Client: The target is cytochrome c from Oceanospirillaceae.

Target sequence: MKHLAKLLVSGAVAASVASTVYAAEPFEEQIKARQGFYQVVKFNMETLGDMVKGKRDYDPVTAEAAAKNIYSLSTLNNSMLWPKGSDSSAADTHAKAEIWSNFADVKQKHKAWNQAAEKLAANAGKGMGEMKASFGPVGKSCKSCHDDYKTK

Starting binder: VIPIFDGNSREGQKFELLLEIGVVLAEIEEIENDPEDANSEEGKKELAELYQKLEELLKKQSALD

In silico complex, binder last:
């Protein structure tokens, strides 16, 4: 009698655990992938930023490598990571829905970032002055997109 | 699962300040690389305001270090 009741309770608990393990959100893989992409961009920007601020000695080899990484990242085709509806209303992301209703502006801002990053990659290894002069416009292009299309 | 939300952490706040510093640096460069603008009374006033803004941003970011 008491042993049968214990077995039934154990069976119910196992079923509950299985249900919670399968609860995946829509677009989770795409959102995680694009967040990871921006983490790599952020890391390279901070490497250069530390040199710009004097927290780290200027090193032309490191500066050129970080700048080339940012430029390479700006050339990637990330369209598969941005399915319509994968905005902050539907998922754990800071991306605004206005990205899809203002797609021409988003593309223009991406082009501005790509162009600024190309100049940074060409100039970052030439000296602190050249790296600093080309870093500012890359920061500006990032902020321009963040101000319009990123939630706080 | 690996968390971290942009802009809601100390690290995110430091990065947003770096982007703002970049904006100010870009605006300073645009004025200083145009002698007509840099030497105008309007350009001189804008540069003074931008250098003050830059100093404020650097102080704010240093406080997070």
């Amino acid at each position: 009698m008491k042993h049968l009741a214990k077995l039934l309770v154990s069976g119910a608990v196992a079923a509950s655990v299985a249900s919670t393990v399968y609860a995946a959100e829509p677009f989770e893989e795409q959102i995680k992938a694009r967040q990871g992409f921006y983490q790599v961009v952020k890391f390279n920007m901070e490497t250069l930023g530390d040199m710009v601020k004097g927290k780290r000695d200027y090193d032309p080899v490191t500066a050129e490598a970080a700048a080339k990484n940012i430029y390479s990242l700006s050339t990637l085709n990330n369209s598969m990571l941005w399915p319509k509806g994968s905005d902050s209303s539907a998922a754990d992301t800071h991306a605004k829905a206005e990205i899809w209703s203002n797609f021409a502006d988003v593309k223009q801002k991406h082009k501005a970032w790509n162009q600024a990053a190309e100049k940074l990659a060409a100039n970052a290894g030439k000296g602190m002055g050249e790296m600093k002069a080309s870093f500012g416009p890359v920061g500006k292009s990032c902020k321009s997109c963040h101000d319009d299309y990123k939630t706080k | 699962v690996i968390p971290i939300f942009d802009g809601n952490s100390r690290e995110g706040q430091k990065f947003e300040l770096l982007l703002e510093i970049g904006v100010v640096l870009a605006e300073i460069e645009e004025i200083e690389n145009d002698p007509e603008d840099a030497n105008s009374e309007e350009g001189k006033k804008e540069l003074a305001e931008l250098y003050q803004k830059l100093e404020e941003l650097l102080k704010k970011q240093s406080a997070l270090d």

Consultant: Every structure and outcome here is computed by a prediction model, with nothing measured in a lab.

Client: Up, down or flat: binding after G22K?

Consultant: Sharply down, as predicted. Gly22, in the binder's first helix, grazes target Gly136 and Lys140. With lysine there, the binder cannot be placed reliably, perhaps because a long side chain has no room. The starting design remains the incumbent.

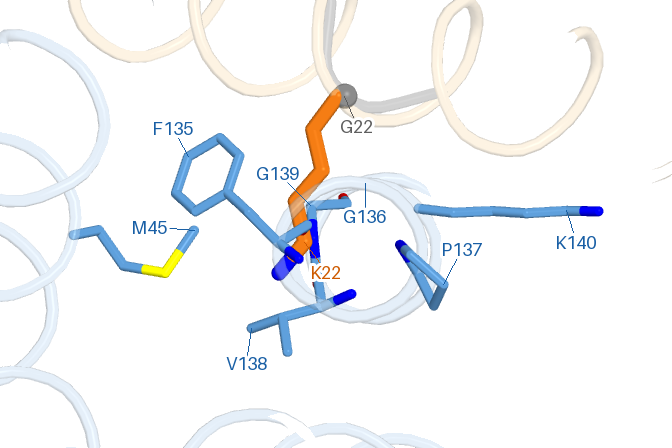
G22K laid onto the earlier pose, with the old residue gray, the new one orange, and target residues including Gly136 and Lys140 blue. Only one of the repeated predictions is pictured each time, with dashes for its possible hydrogen bonds; a bond that most other predictions lack is treated as absent in the text.

Client: Does F5Q with L19N give better affinity than the incumbent has?

Consultant: No, predicted affinity is about equal. In the binder's opening loop, Phe5 brushes target His94, whereas Gln5 hydrogen-bonds to target Tyr38. In the first helix, Leu19 rests on target Cys142 and Lys143, while Asn19 meets Gly139 and Lys143. The swaps could be neutral or offset each other; neither is kept.

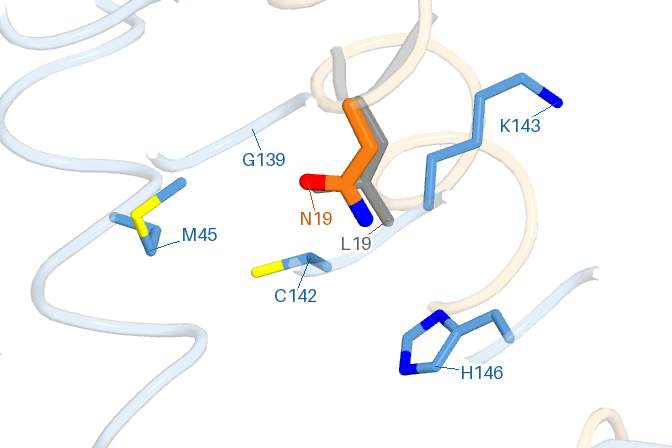
L19N beside target Gly139, Cys142 and Lys143.

Client: I'm tempted to drop the pair D6H and L19W. Would I miss a better binder?

Consultant: No, it should bind about the same. Binder Asp6 skims target His94, while His6 hydrogen-bonds to target Tyr38 and meets His146. The bulky Trp19 keeps leucine's target partners and adds Gly139 and His146. This broader contact brings no clear advantage.

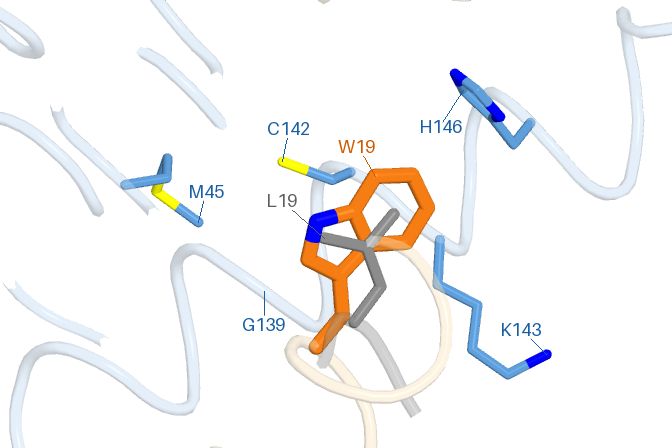
L19W beside target Gly139, Cys142, Lys143 and His146.

Client: Is binding up, down or flat after G22R?

Consultant: Far down in the prediction. Glycine's light touch on target Gly136 and Lys140 gives way to an uncertain pose. Arginine, like lysine, is long and positive, so crowding or repulsion from target Lys140 could be responsible.

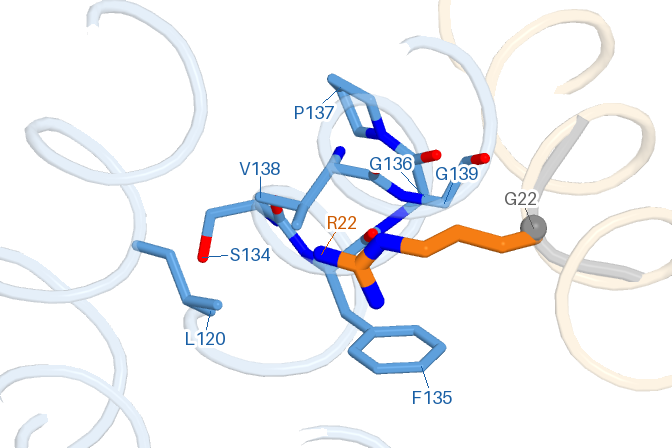
G22R laid onto the earlier pose, near target Phe135, Gly136 and Gly139.

Client: Does F15E improve affinity over the incumbent?

Consultant: No, predicted affinity is poorer. Phe15, in the binder's first helix, lies against target Lys42, Met45 and Glu46. The variant has no dependable pose, but glutamate plausibly sacrifices nonpolar packing and brings a like charge near that Glu46.

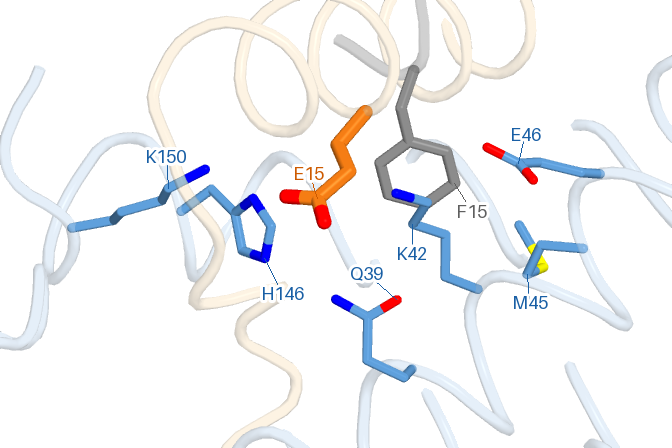
F15E beside target Lys42, Met45 and Glu46.

Client: Would dropping L58I mean missing a better binder?

Consultant: Yes, keep it; it is predicted to bind far better and becomes the incumbent. At this position in the binder's third helix, both leucine and isoleucine lean on target Lys53, so the local contact doesn't explain the gain. Elsewhere, binder Ile2 now meets target Cys145, and binder Asp6 hydrogen-bonds to target Gln35 and settles against His94. The effect may be indirect.

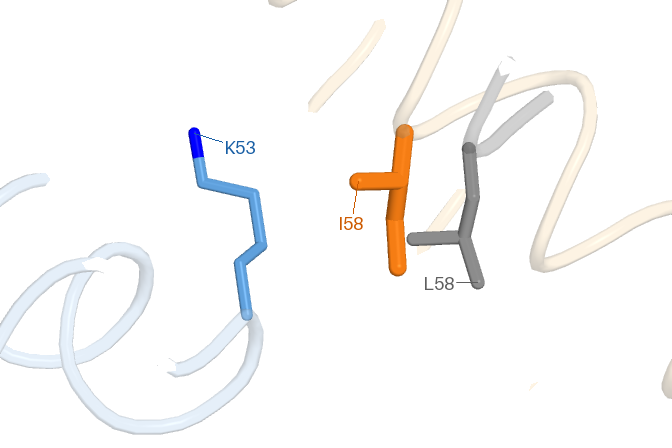
L58I beside target Lys53.

Client: Up, down or flat for I4S?

Consultant: Flat, by prediction. Ile4, in the binder's loop, nestles against target His146, Tyr149 and Lys150, while the small, polar serine only grazes His94. The pose shifts and neighboring loop contacts are lost, apparently at little cost.

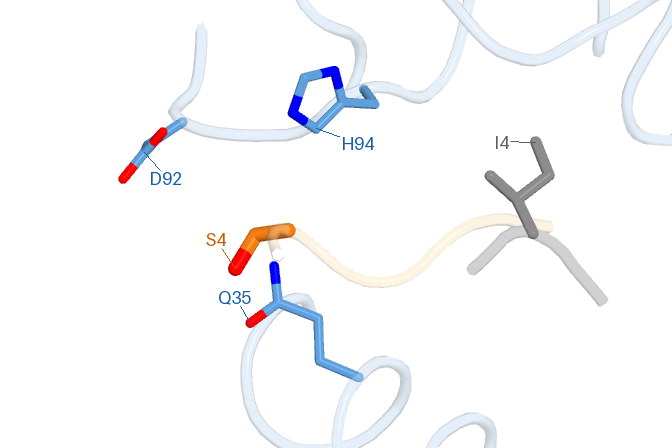
I4S with the old binder laid onto the new pose, near target Gln35, Asp92 and His94.

Client: Does E11D give better affinity than the incumbent has?

Consultant: No, modelled affinity is about equal. Glu11, in the binder's first helix, forms a salt bridge with target Lys42, which the shorter aspartate hardly reaches. That suggests the bridge contributes little.

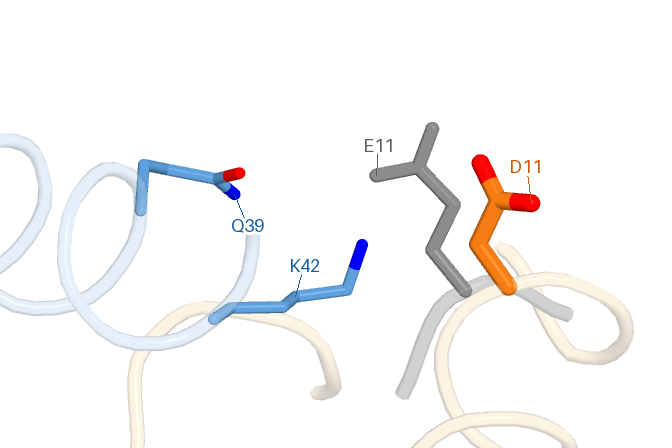
E11D beside target Gln39 and Lys42.

Client: I'm tempted to drop F5T. Would I lose a better binder?

Consultant: No, expect similar binding. Binder Phe5 lies against target Lys42, and its backbone hydrogen-bonds to target His146. The smaller threonine only skims target His94, His146 and Lys150, so the ring seems dispensable.

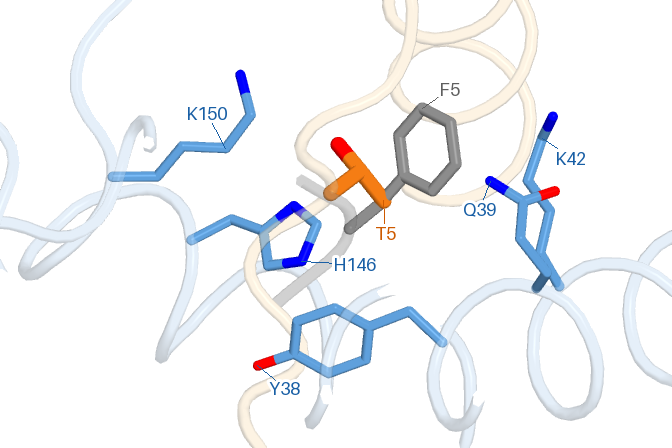
F5T beside target Lys42, His146 and Lys150.

Client: And binding after I2V: up, down or flat?

Consultant: Predicted flat. Binder Ile2 contacts target Ile99, Val106 and Cys145, with a backbone hydrogen bond to Tyr38. Valine, one carbon smaller, holds no steady contact, so this nonpolar patch is probably not an essential anchor.

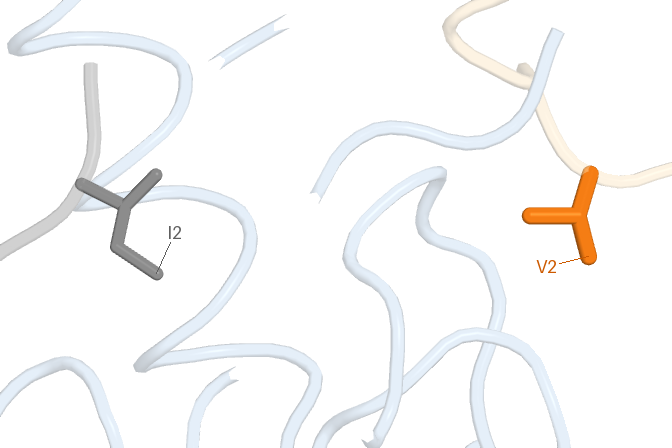
I2V with the old binder laid onto the new pose and no target residue close enough to draw.

Client: Do E32K and E46R together improve the binder's affinity?

Consultant: Yes, predicted affinity is better, and both join the incumbent. Binder positions 32 and 46, in the first and third helices, make no lasting target contact before or after, although binder Ala26 gains contact with target Lys140. Replacing two acids with bases makes this acidic binder less negative, which might matter. The contacts don't settle the cause, and neither swap can take the credit alone.

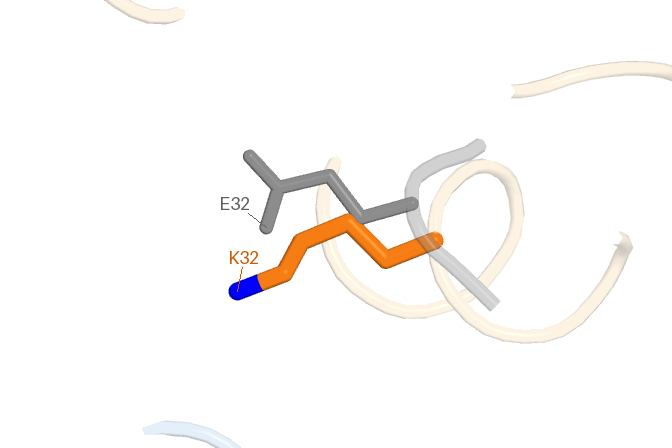
E32K, with no target residue close enough to draw.

Client: If I leave out V1I, am I missing a better binder?

Consultant: No, it should bind much the same. At the binder's tip, Val1 rests on target His110 and hydrogen-bonds to it through the backbone. The similarly nonpolar isoleucine keeps the packing without that bond.

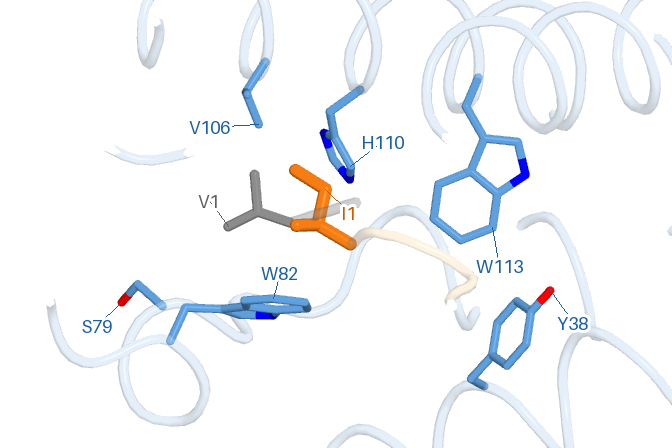
V1I beside target Trp82, His110 and Trp113.

Client: Up, down or flat with I4F?

Consultant: Flat in the model. Binder Ile4 now sits against target Trp82 and Lys150. Phenylalanine keeps both and also reaches target Tyr38, His94, Ala95 and His146, yet the extra aromatic surface brings no evident benefit.

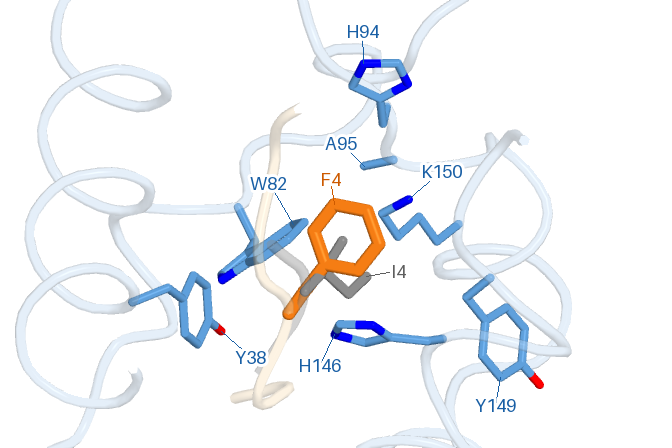
I4F among target Tyr38, Trp82, His94 and Lys150.

Client: Does D6L beat the incumbent's affinity?

Consultant: No, computed affinity is about equal. Binder Asp6 rests against target His94, while leucine merely brushes His94 and Lys150. This loop position doesn't appear to need its negative charge.

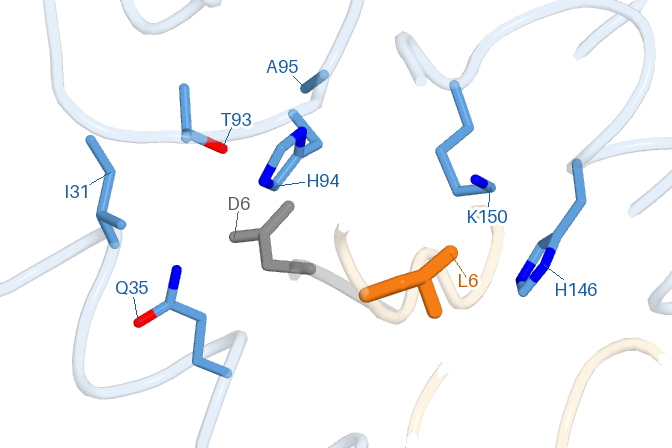
D6L beside target His94 and Lys150.

Client: I'm inclined to drop L19T. Would that cost me a better binder?

Consultant: No, predicted binding is similar. Binder Leu19 touches target Gly139, Cys142, Lys143 and His146; threonine retains Cys142 and Lys143. Together with the asparagine and tryptophan rounds, this suggests tolerance of both size and polarity.

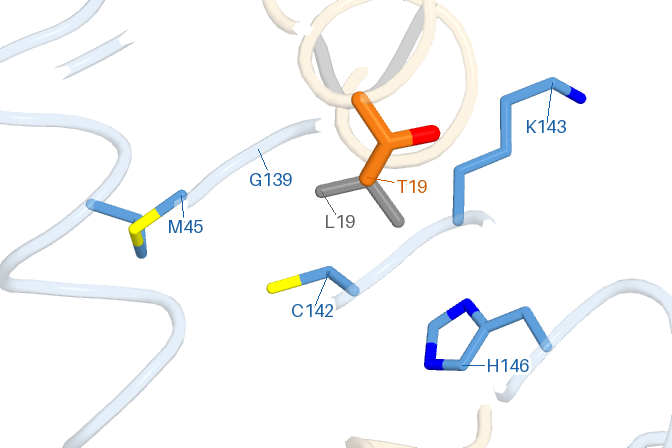
L19T beside target Gly139, Cys142, Lys143 and His146.

Client: Up, down or flat: binding after I4L?

Consultant: Predicted flat. Binder Ile4 contacts target Trp82 and Lys150, while leucine, equally large but differently branched, meets Tyr38 instead. The loop seems able to trade partners freely.

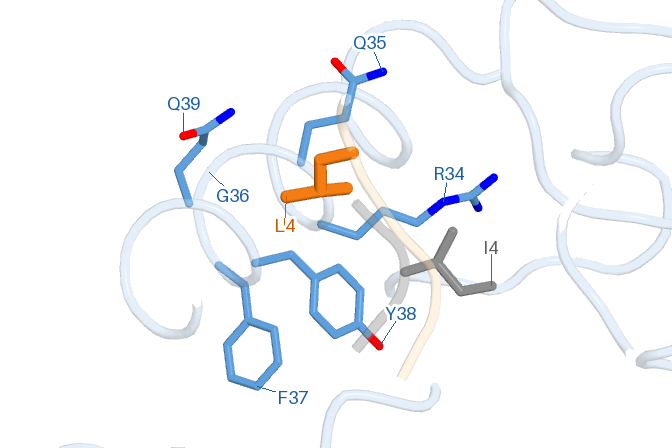
I4L with the old binder laid onto the new pose, near target Gln35, Tyr38 and Gln39.

Client: Does Q61H give better affinity than the incumbent has?

Consultant: Yes, modelled affinity is better, making this the new incumbent. Gln61, in the binder's third helix, lies against target Lys53 and hydrogen-bonds to it. Histidine keeps both interactions and adds a hydrogen bond to target Glu46. Its ring can donate and accept hydrogen bonds, so bridging the two may explain the gain. Binder Ser62 also gains a hydrogen bond, and Asp65 a salt bridge, to target Lys53, although Asp65 now approaches the like charge of target Asp50.

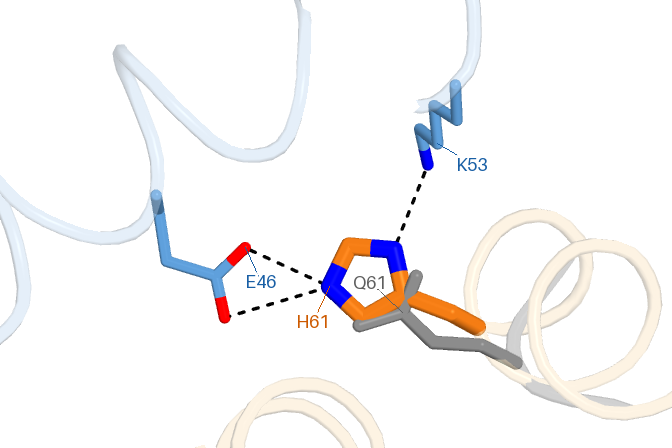
Q61H beside target Glu46 and Lys53.

Client: I'm tempted to drop I4L combined with G7P. Would I miss a better binder?

Consultant: No, it is expected to bind about the same. Binder position 4 keeps target Lys150 and trades His94 for Trp82 and Ala95. Binder Pro7 settles against target His94 and Lys152, which Gly7 only grazes. Proline may stiffen the loop, but the pair offers no clear gain and is set aside.

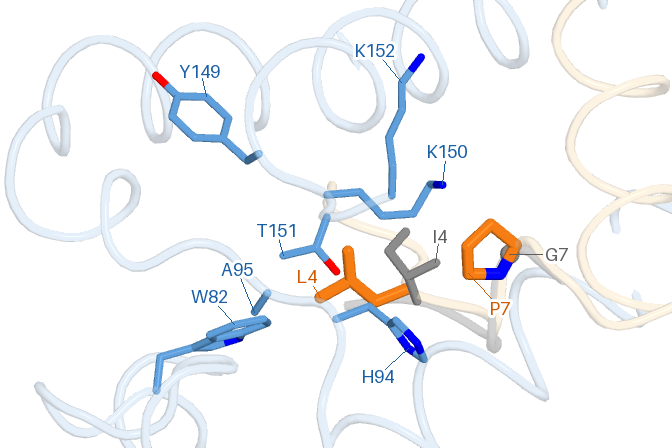
I4L and G7P beside target Trp82, His94, Ala95, Lys150 and Lys152.

Client: Which design comes out best overall?

Consultant: The one carrying E32K, E46R, L58I and Q61H. It is predicted to bind far better than the start, with a confidently modelled interface.

Its sequence: VIPIFDGNSREGQKFELLLEIGVVLAEIEEIKNDPEDANSEEGKKRLAELYQKLEELIKKHSALD

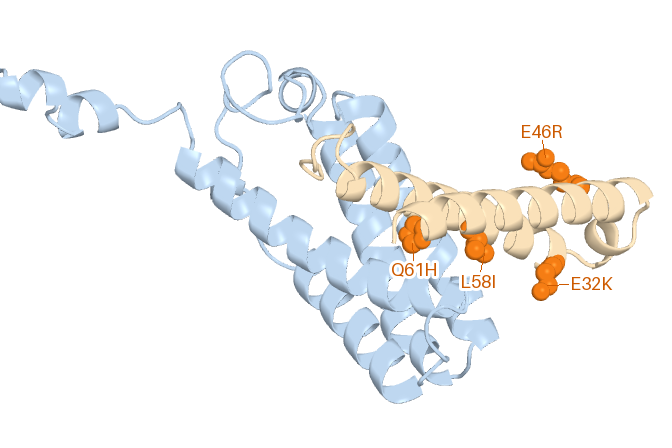
The final complex, with the target pale blue, the binder pale orange and side chains that differ from the start as orange spheres.

Client: What does this target want from a binder?

Consultant: In the binder's first helix, the predictions favor glycine at 22, near target Gly136 and Lys140, and a nonpolar ring at 15, against target Lys42 and Met45. Binder Leu18 and Val23 add packing, while Glu16 and Glu30 pair with target Lys150 and Lys140 respectively, though no round tests those binder positions.

In the third helix, they favor branched, nonpolar isoleucine at 58 against target Lys53, and hydrogen-bonding histidine at 61 between target Glu46 and Lys53. Away from the interface, binder Lys32 and Arg46 are favored as a pair.

They argue against long, positive side chains at binder position 22 and against glutamate at 15. They show little preference among the swaps tried at 11, at 19 or in the opening loop, even where those add contacts.